The starting design was a nanobody that lay against phosphinothricin N-acetyltransferase using its three CDRs and one face of its framework.

Target sequence: MRKFRLATEADAGAIAAIYAPYVMTPITFDTEAPTASDFAGRIAELQQTYPFLVAEVDGKIVGYAYAHRFRERAAYQWGAELSIYLVRDYHRRGTGRALYEALLKILKRQGFRMAYGCITVPNPASVALHEKLGFRPVGVLRSAGWKGGAWHDVMWLERRLGAGTGAPTPIVPIGEIGVSDILDAYRED

Starting nanobody: EVQLVESGGGLVKPGGSLRLSCAASGFPVSKYAMAWFRQAPGKEREFVSAIFPAGDTQYADSVKGRFTISRDNAKNSLYLQMNSLRAEDTAVYYCAAAEQTPGGDFDLYWGQGTLVTVSS

A model of the two together, with the target as the first chain:
């Protein structure tokens, strides 16, 4: 049985365990693995505004996805950058696609206008996932990060979340918006 | 076939030292990112240290200054020198390797683990 839900600080240990192996790869630019305490703080801080979702299978967390601020200046606030991490066994089961779809639907309901992805390249699997979800590549920043004794390129991708051309409304924080109908639609028995 | 076999775990007193080894087969350790992880009883597996193909290293804050990762390309082996050991270092230690596929994804390989117990 698979279900999606909002994360709690109690999930931080499982989330940290999913993330830690990625630190030995250029998939993330973290050079030190965040602790469970670090993730608990991140969950609490991000969920003041942004969704942080976990995927559970038979009561065990197998992946997570969240959004965060795209850029600091206020004019950017209607864009969100997304991240997703899964345990290896779930990379090819459609769980990542479904989790990202749920995340995108929530962001649209909150009033966000654009979603962004930032991927270390080459990474055809991640690029394909984003394109299947309606993202398109914007461009590649060459030599964007130094890790593991090498420079790494990153690709930015974008997806429109709404068709509105008028002034945006204030973002509705995740805690002030109902999401159970969106999340329940991705439940699998 | 990629295989990683850890050894060198054991019982050691606080403040003591221990050296872990990981024998790799099926790939050259010089070409892969290599790492040590650990899992204490009742806790999740956590990152300890990594060494990259170019030779640069990373350490978790909890072990910086006490642990040193190294590799011996001729013996195709990874090492973790652990000094000034503390009770909180008690865990099963795992050797790991990350292979980047041509598609940009990564395959992760794990050893079976070696137990380190730090106790009076």
């Amino acid at each position: 049985m698979r279900k999606f839900r909002l994360a709690t600080e109690a999930d931080a240990g499982a989330i940290a365990a999913i993330y830690a192996p990625y630190v030995m790869t250029p998939i993330t630019f973290d050079t030190e693995a965040p602790t469970a305490s670090d993730f608990a703080g991140r969950i609490a801080e991000l969920q003041q505004t942004y969704p942080f979702l976990v995927a559970e299978v038979d009561g065990k967390i197998v992946g997570y996805a969240y959004a965060h601020r795209f850029r600091e200046r206020a004019a950017y606030q209607w864009g969100a950058e997304l991240s997703i991490y899964l345990v290896r066994d779930y990379h090819r089961r459609g769980t990542g696609r479904a989790l990202y779809e749920a995340l995108l639907k929530i962001l649209k309901r909150q009033g966000f206008r654009m979603a962004y992805g930032c991927i270390t390249v080459p990474n055809p699997a991640s690029v394909a996932l984003h394109e299947k979800l309606g993202f398109r590549p914007v461009g590649v920043l060459r030599s964007a990060g130094w890790k593991g004794g090498a420079w790494h390129d990153v690709m930015w991708l974008e997806r429109r979340l709404g068709a509105g051309t008028g002034a945006p409304t204030p973002i509705v924080p995740i805690g002030e918006i109902g999401v159970s109908d969106i999340l329940d639609a991705y439940r699998e028995d | 076939e990629v295989q990683l076999v850890e050894s060198g775990g054991g019982l050691v007193k606080p403040g003591g030292s221990l050296r872990l080894s990981c024998a790799a087969s099926g790939f050259p350790v010089s070409k892969y990112a290599m790492a040590w992880f650990r899992q204490a009883p009742g806790k999740e597996r956590e990152f300890v240290s990594a060494i990259f193909p170019a030779g640069d290293t990373q350490y978790a804050d909890s072990v910086k200054g006490r642990f040193t990762i190294s590799r011996d390309n001729a013996k195709n082996s990874l090492y973790l020198q652990m000094n000034s050991l503390r009770a909180e270092d008690t865990a099963v230690y795992y050797c790991a390797a990350a292979e980047q596929t041509p598609g940009g994804d990564f395959d992760l390989y794990w050893g079976q683990g070696t137990l380190v117990t730090v106790s009076s």

Residues are numbered sequentially along each chain, not by an antibody scheme. Every structure and binding effect described here was computed, and nothing was measured.

At the center of the interface, target M24 was surrounded by the binder's A33 and A35 (CDR1), F37 (framework), F52 (CDR2), and A96 and A98 (CDR3). On one side, binder D56 hydrogen-bonded to the backbone of target loop residues G148 and G149. On the other, binder F106 rested on target T25, P26 and I27, while its neighbors D105 and D107 formed salt bridges with target R88.

The first candidate, D56→T/A97→F, was disfavored by the calculation. In CDR2, threonine only grazed target G148 and G149, losing the aspartate's hydrogen bonds. In CDR3, phenylalanine reached target M24 no better than alanine had. The lost bonds are a plausible cause, although the mutations were not separated.

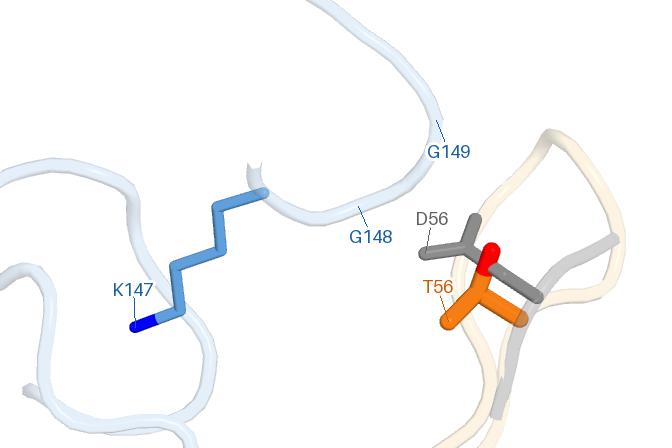
D56→T near target K147, G148 and G149, with the old side chain gray, the new one orange and target residues blue. Only one of the repeated predictions is pictured each time, with dashes for its possible hydrogen bonds; the text goes by what most predictions agree on, which may be fewer bonds.

F52→I/D56→Y was strongly disfavored relative to the start, which remained the running best. The original CDR2 pair had contacted target M24, G148 and G149. The variant could not be placed reliably, so its contacts are unknown, but removing an aromatic ring and a carboxylate together may have undermined this side of the interface.

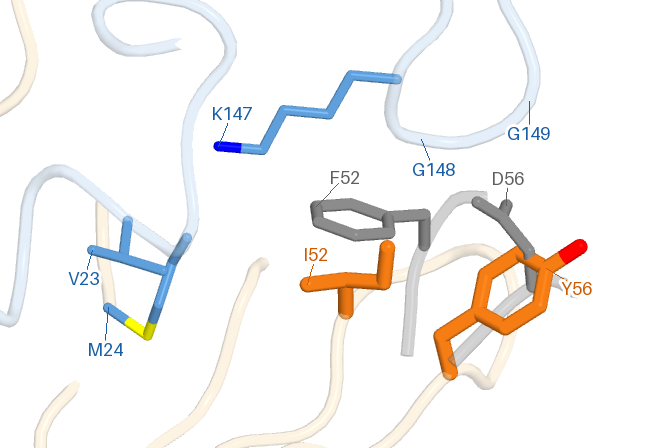
F52→I/D56→Y with target M24, G148 and G149.

The calculation also strongly disfavored Q100→G/L108→W, both in CDR3. Binder Q100 had only brushed target P122, whereas L108 had lain against P21 in a target helix. No dependable pose emerged. Glycine may have loosened the loop, or tryptophan may have crowded the helix.

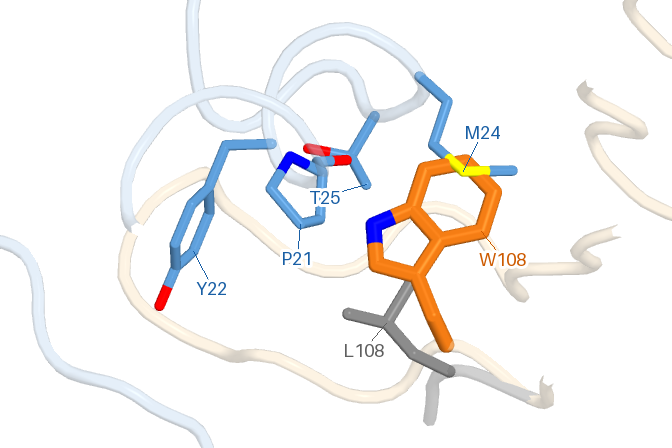
L108→W, laid onto the earlier design's pose, beside target P21, Y22, M24 and T25.

D56→Y/A98→K was heavily disfavored as well, and its position on the target was uncertain. It replaced the aspartate that bonded to target G148 and G149, and put a long, charged side chain where alanine had met target M24. Burying a lysine is generally costly, but either mutation could have been responsible.

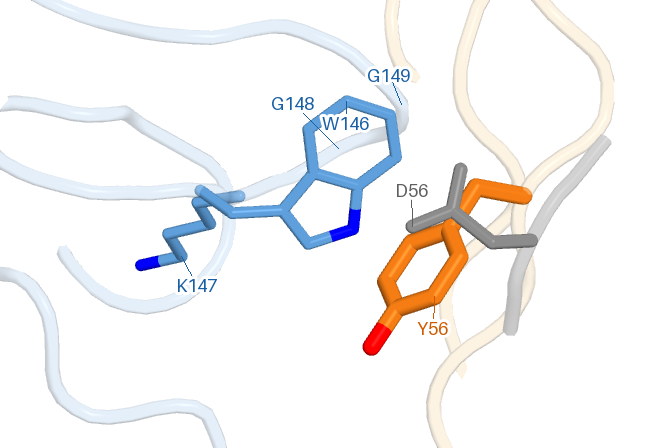
D56→Y beside target W146, K147, G148 and G149.

With A54→Y/A98→H, the design was disfavored. Tyrosine in CDR2 touched target G149, as alanine had. Histidine kept the contact with target M24 and added T25, and binder L108 now reached M24 too. These added contacts do not explain the decline.

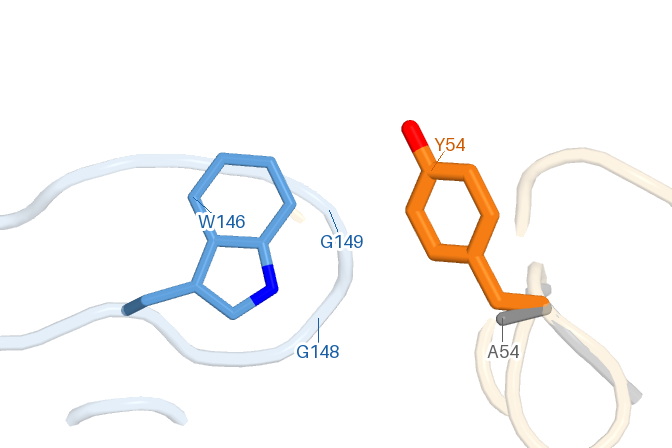
A54→Y near target W146, G148 and G149, with the old binder laid onto the new pose.

The single mutation Q58→Y was favored by the calculation and became the running best. Glutamine at this CDR2 position had rested against target T31. Tyrosine kept that contact and added a hydrogen bond to the backbone of target G148, while binder Q100 settled against target P26. A larger, less polar side chain may suit this spot between two target loops, though the comparison did not distinguish packing from hydrogen bonding.

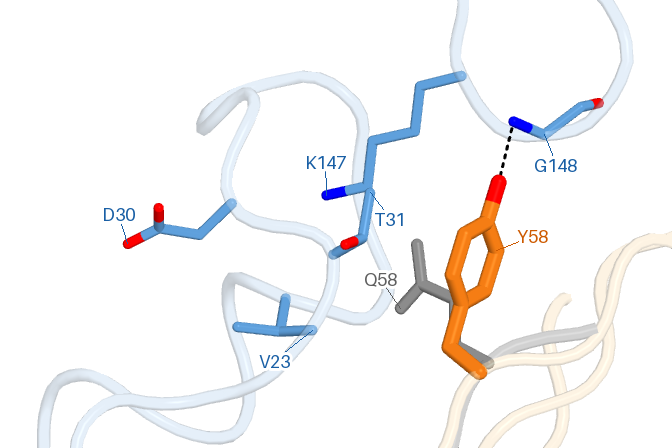
Q58→Y among target V23, D30, T31, K147 and G148.

On this new background, A35→I/F106→Y was strongly disfavored. Binder A35 had adjoined target M24, and F106 had lain on target Y22, T25 and I27, with a backbone hydrogen bond to R88. The variant gave no trustworthy pose. Both mutations added bulk at existing contacts, so crowding is one possible reason.

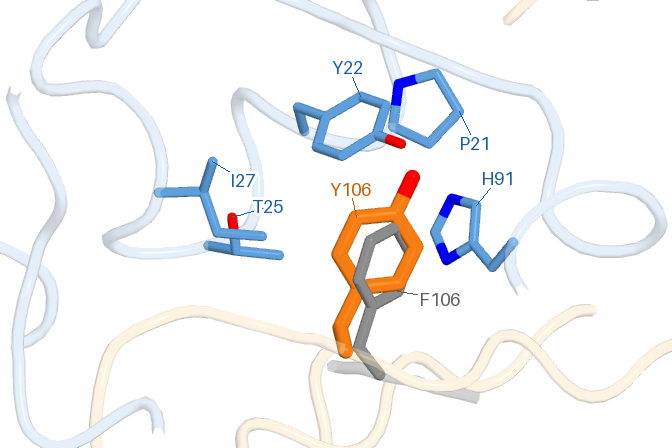
F106→Y with target P21, Y22, T25, I27 and H91.

The calculation disfavored Q100→V/F106→Y. Valine retained glutamine's contact with target P26 and added T25. Tyrosine preserved the backbone bond to target R88 and the packing against Y22 and T25, but exchanged I27 for P21. Its hydroxyl may have shifted the ring into a poorer position, although valine could also have contributed.

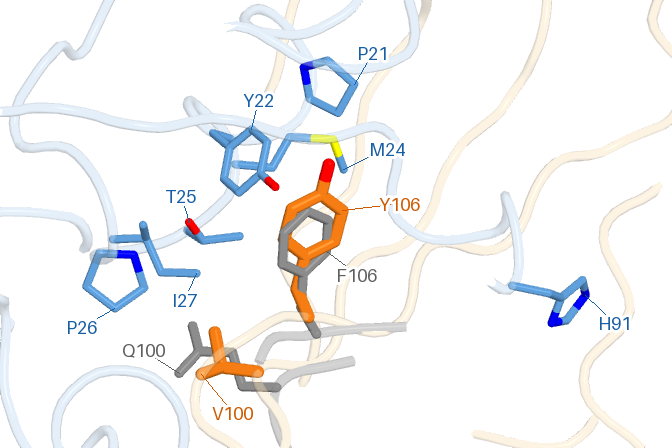
Q100→V/F106→Y beside target P21, Y22, T25, P26 and I27.

Y58→F/Q100→Y was likewise disfavored. Phenylalanine still met target T31 but had no hydroxyl to bond with G148. Tyrosine at binder position 100 extended from target P26 to I27, and a backbone-to-backbone hydrogen bond between binder G103 and target A125 disappeared. The cost may therefore have come from a disturbed CDR3, and cannot simply be assigned to the missing hydroxyl.

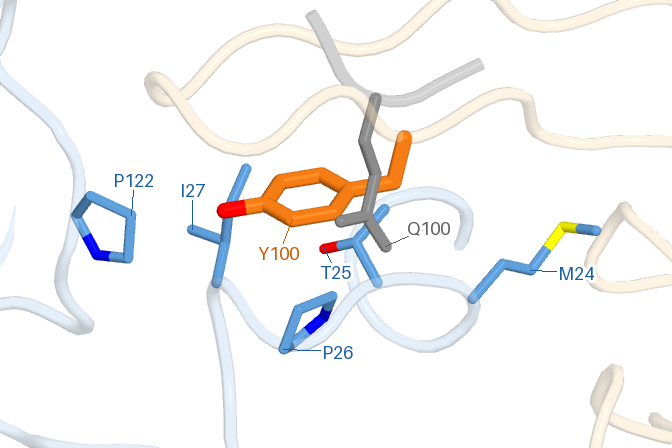
Q100→Y near target T25, P26, I27 and P122.

P102→E was neither favored nor disfavored, and was not carried forward. Proline and glutamate alike only skimmed target P124, so this CDR3 position probably had little interaction to gain or lose.

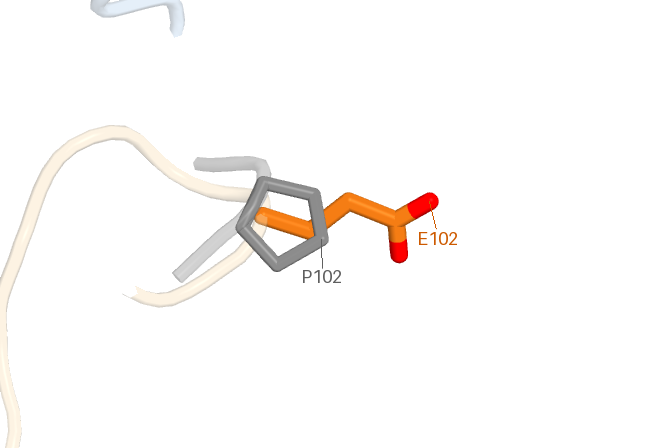
P102→E, with no target residue close enough to be drawn.

F52→V was strongly disfavored by the calculation. In the running best, this CDR2 ring had spanned target M24, K147 and G148, and with valine there was no reliable placement. As the only mutation, it accounted for the decline, presumably because a short, branched side chain could not fill the same space.

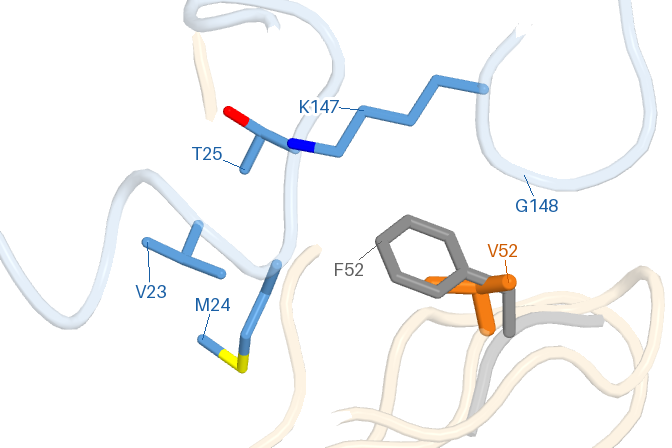
F52→V among target V23, M24, T25, K147 and G148.

The calculation disfavored G104→F in CDR3. Glycine had lain loosely near target I27 and P122 to P124, and phenylalanine made only glancing contact with I27 and N123. Meanwhile, binder Q100 left target P26, binder G103 lost its bond to target A125, and binder D105 came away from target H91. The loop apparently accommodated the ring at its neighbors' expense.

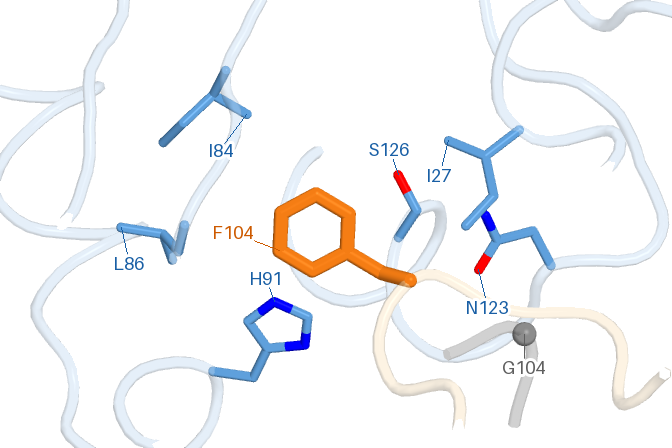
G104→F near target I27, H91 and N123, with the old binder laid onto the new pose.

Y59→F/F106→D was disfavored by a wide margin. Position 59 in CDR2 hardly reached target E32 with either ring. Aspartate at 106, however, made no stable contact where phenylalanine had engaged target Y22, T25, I27 and R88. The bond from binder G103 to target A125 also went, and new contacts, such as binder W110 on target P21, did not compensate. Trading a packed ring for a small, charged group was the likelier cause.

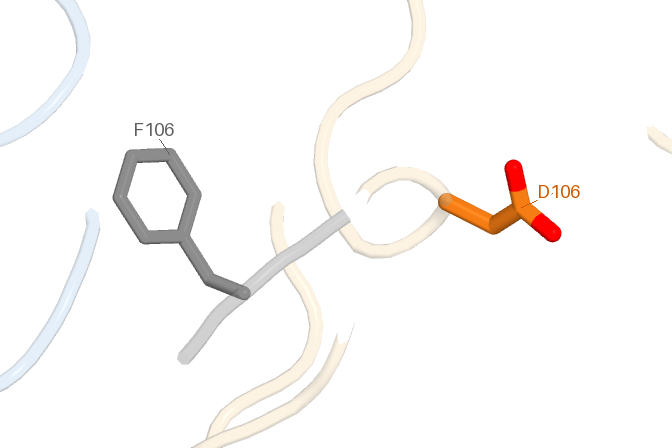
F106→D, with the old binder laid onto the new pose and no target residue close enough to be drawn.

G103→Y/F106→H, too, was strongly disfavored. Tyrosine leaned on target P124 in place of glycine's backbone bond to A125. Histidine, smaller and more polar than phenylalanine, kept target Y22 and T25 but lost I27 and the bond to R88. Either CDR3 change could have mattered.

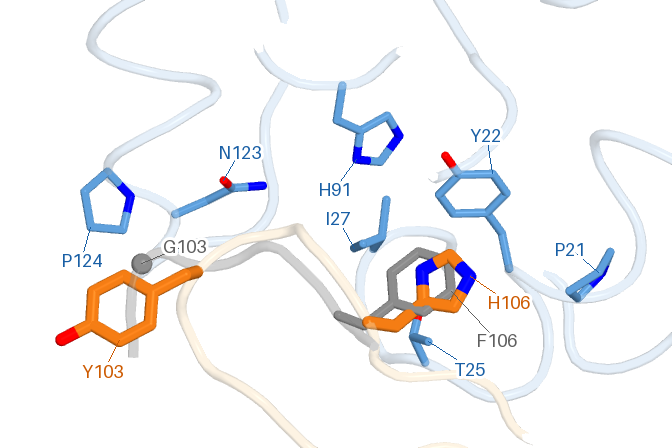
G103→Y/F106→H with target Y22, T25, I27 and P124.

The calculation was roughly indifferent to Y58→L, so tyrosine stayed. Leucine still lay against target T31 but made no hydrogen bond to G148. Elsewhere, binder A54 gained contact with target G149, while binder A96 and Q100 lost target M24 and P26, respectively. The even outcome suggests that tyrosine's hydrogen bond was dispensable and that nonpolar packing served about as well.

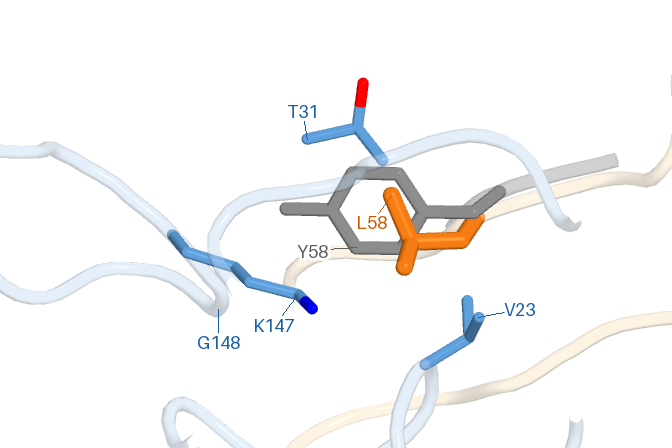
Y58→L beside target V23, T31, K147 and G148.

Q100→M/G103→D was favored, and both mutations entered the running best. Where glutamine had touched target P26, the flexible, nonpolar methionine lay along T25, P26 and I27. Aspartate preserved glycine's backbone bond to target A125, packed against that residue and added a salt bridge to target R92. Each change suited its surroundings chemically, but neither was tested alone.

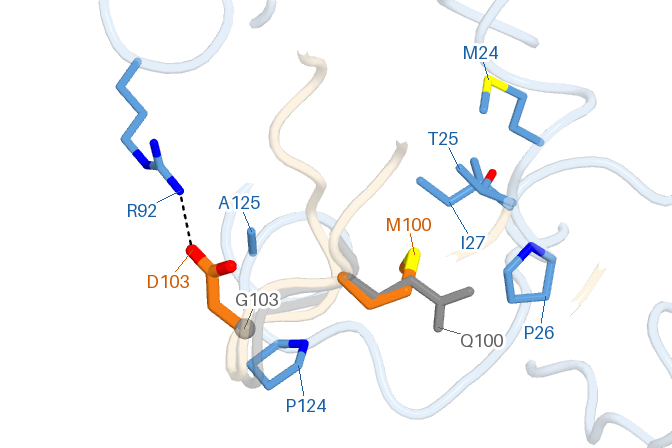
Q100→M/G103→D with target T25, P26, I27, R92 and A125.

Against that design, F52→E/Y59→H was disfavored. Glutamate stayed on target G148 and hydrogen-bonded to its backbone, but gave up the ring's contact with M24. Binder D56 also lost its packing on target G148 and its bond to G149. Histidine, like tyrosine, scarcely touched target E32, which points to position 52 as the more probable cause.

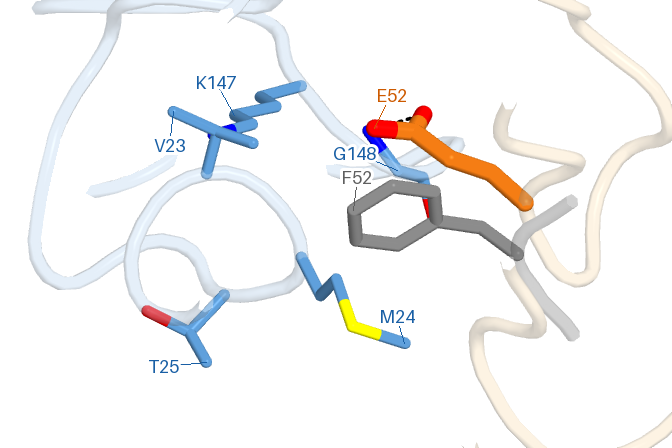
F52→E near target M24, K147 and G148.

The calculation favored Y59→S/T101→L, which became the running best. Serine in CDR2 remained at the fringe of target E32, and in CDR3 a faint contact with target R92 gave way to one with R88. Binder D105 regained a salt bridge to target R88, while binder M100 lost target I27. The mutated residues' own contacts do not explain the gain, which may have been indirect.

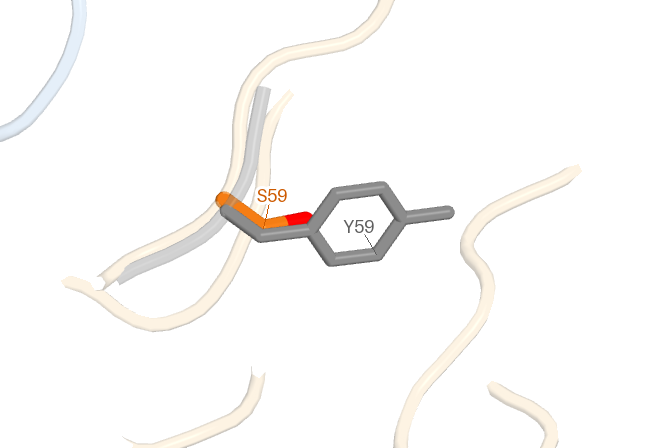
Y59→S, with no target residue close enough to be drawn.

That candidate was the best overall, carrying Q58→Y/Y59→S/Q100→M/T101→L/G103→D. The calculation strongly favored it over the start and predicted its interface with confidence.

Final nanobody: EVQLVESGGGLVKPGGSLRLSCAASGFPVSKYAMAWFRQAPGKEREFVSAIFPAGDTYSADSVKGRFTISRDNAKNSLYLQMNSLRAEDTAVYYCAAAEMLPDGDFDLYWGQGTLVTVSS

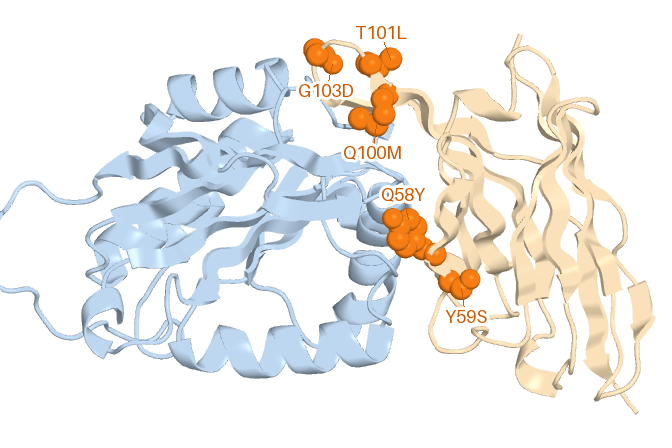
The whole final complex, with the target pale blue, the binder pale orange and the side chains that differ from the start as orange spheres.

Taken together, the predictions favored a binder that enclosed target M24 with small side chains at 33, 35, 96 and 98 and aromatic rings at 37 and 52. Beside this pocket, they favored aspartate at binder position 56 against the target's G148–G149 backbone, and tyrosine or leucine at 58 against target T31. In CDR3, the preferred arrangement placed phenylalanine at 106 on target Y22, T25 and I27, methionine at 100 on target T25 and P26, and leucine at 108 on target P21. Aspartates at 103, 105 and 107 faced the target's basic R88 and R92. Serine at 59 and leucine at 101 were favored as a pair, despite little direct contact.

The clearest things to avoid were shrinking binder F52 to valine and putting a bulky ring at G104. Every candidate that replaced binder D56 or F106, or enlarged A35, A98 or L108, was also disfavored, though always with a second mutation present. Extra contacts alone were not enough: the predictions favored additions that left the pocket around target M24, the ring of binder F106 and the backbone bond to target A125 in place.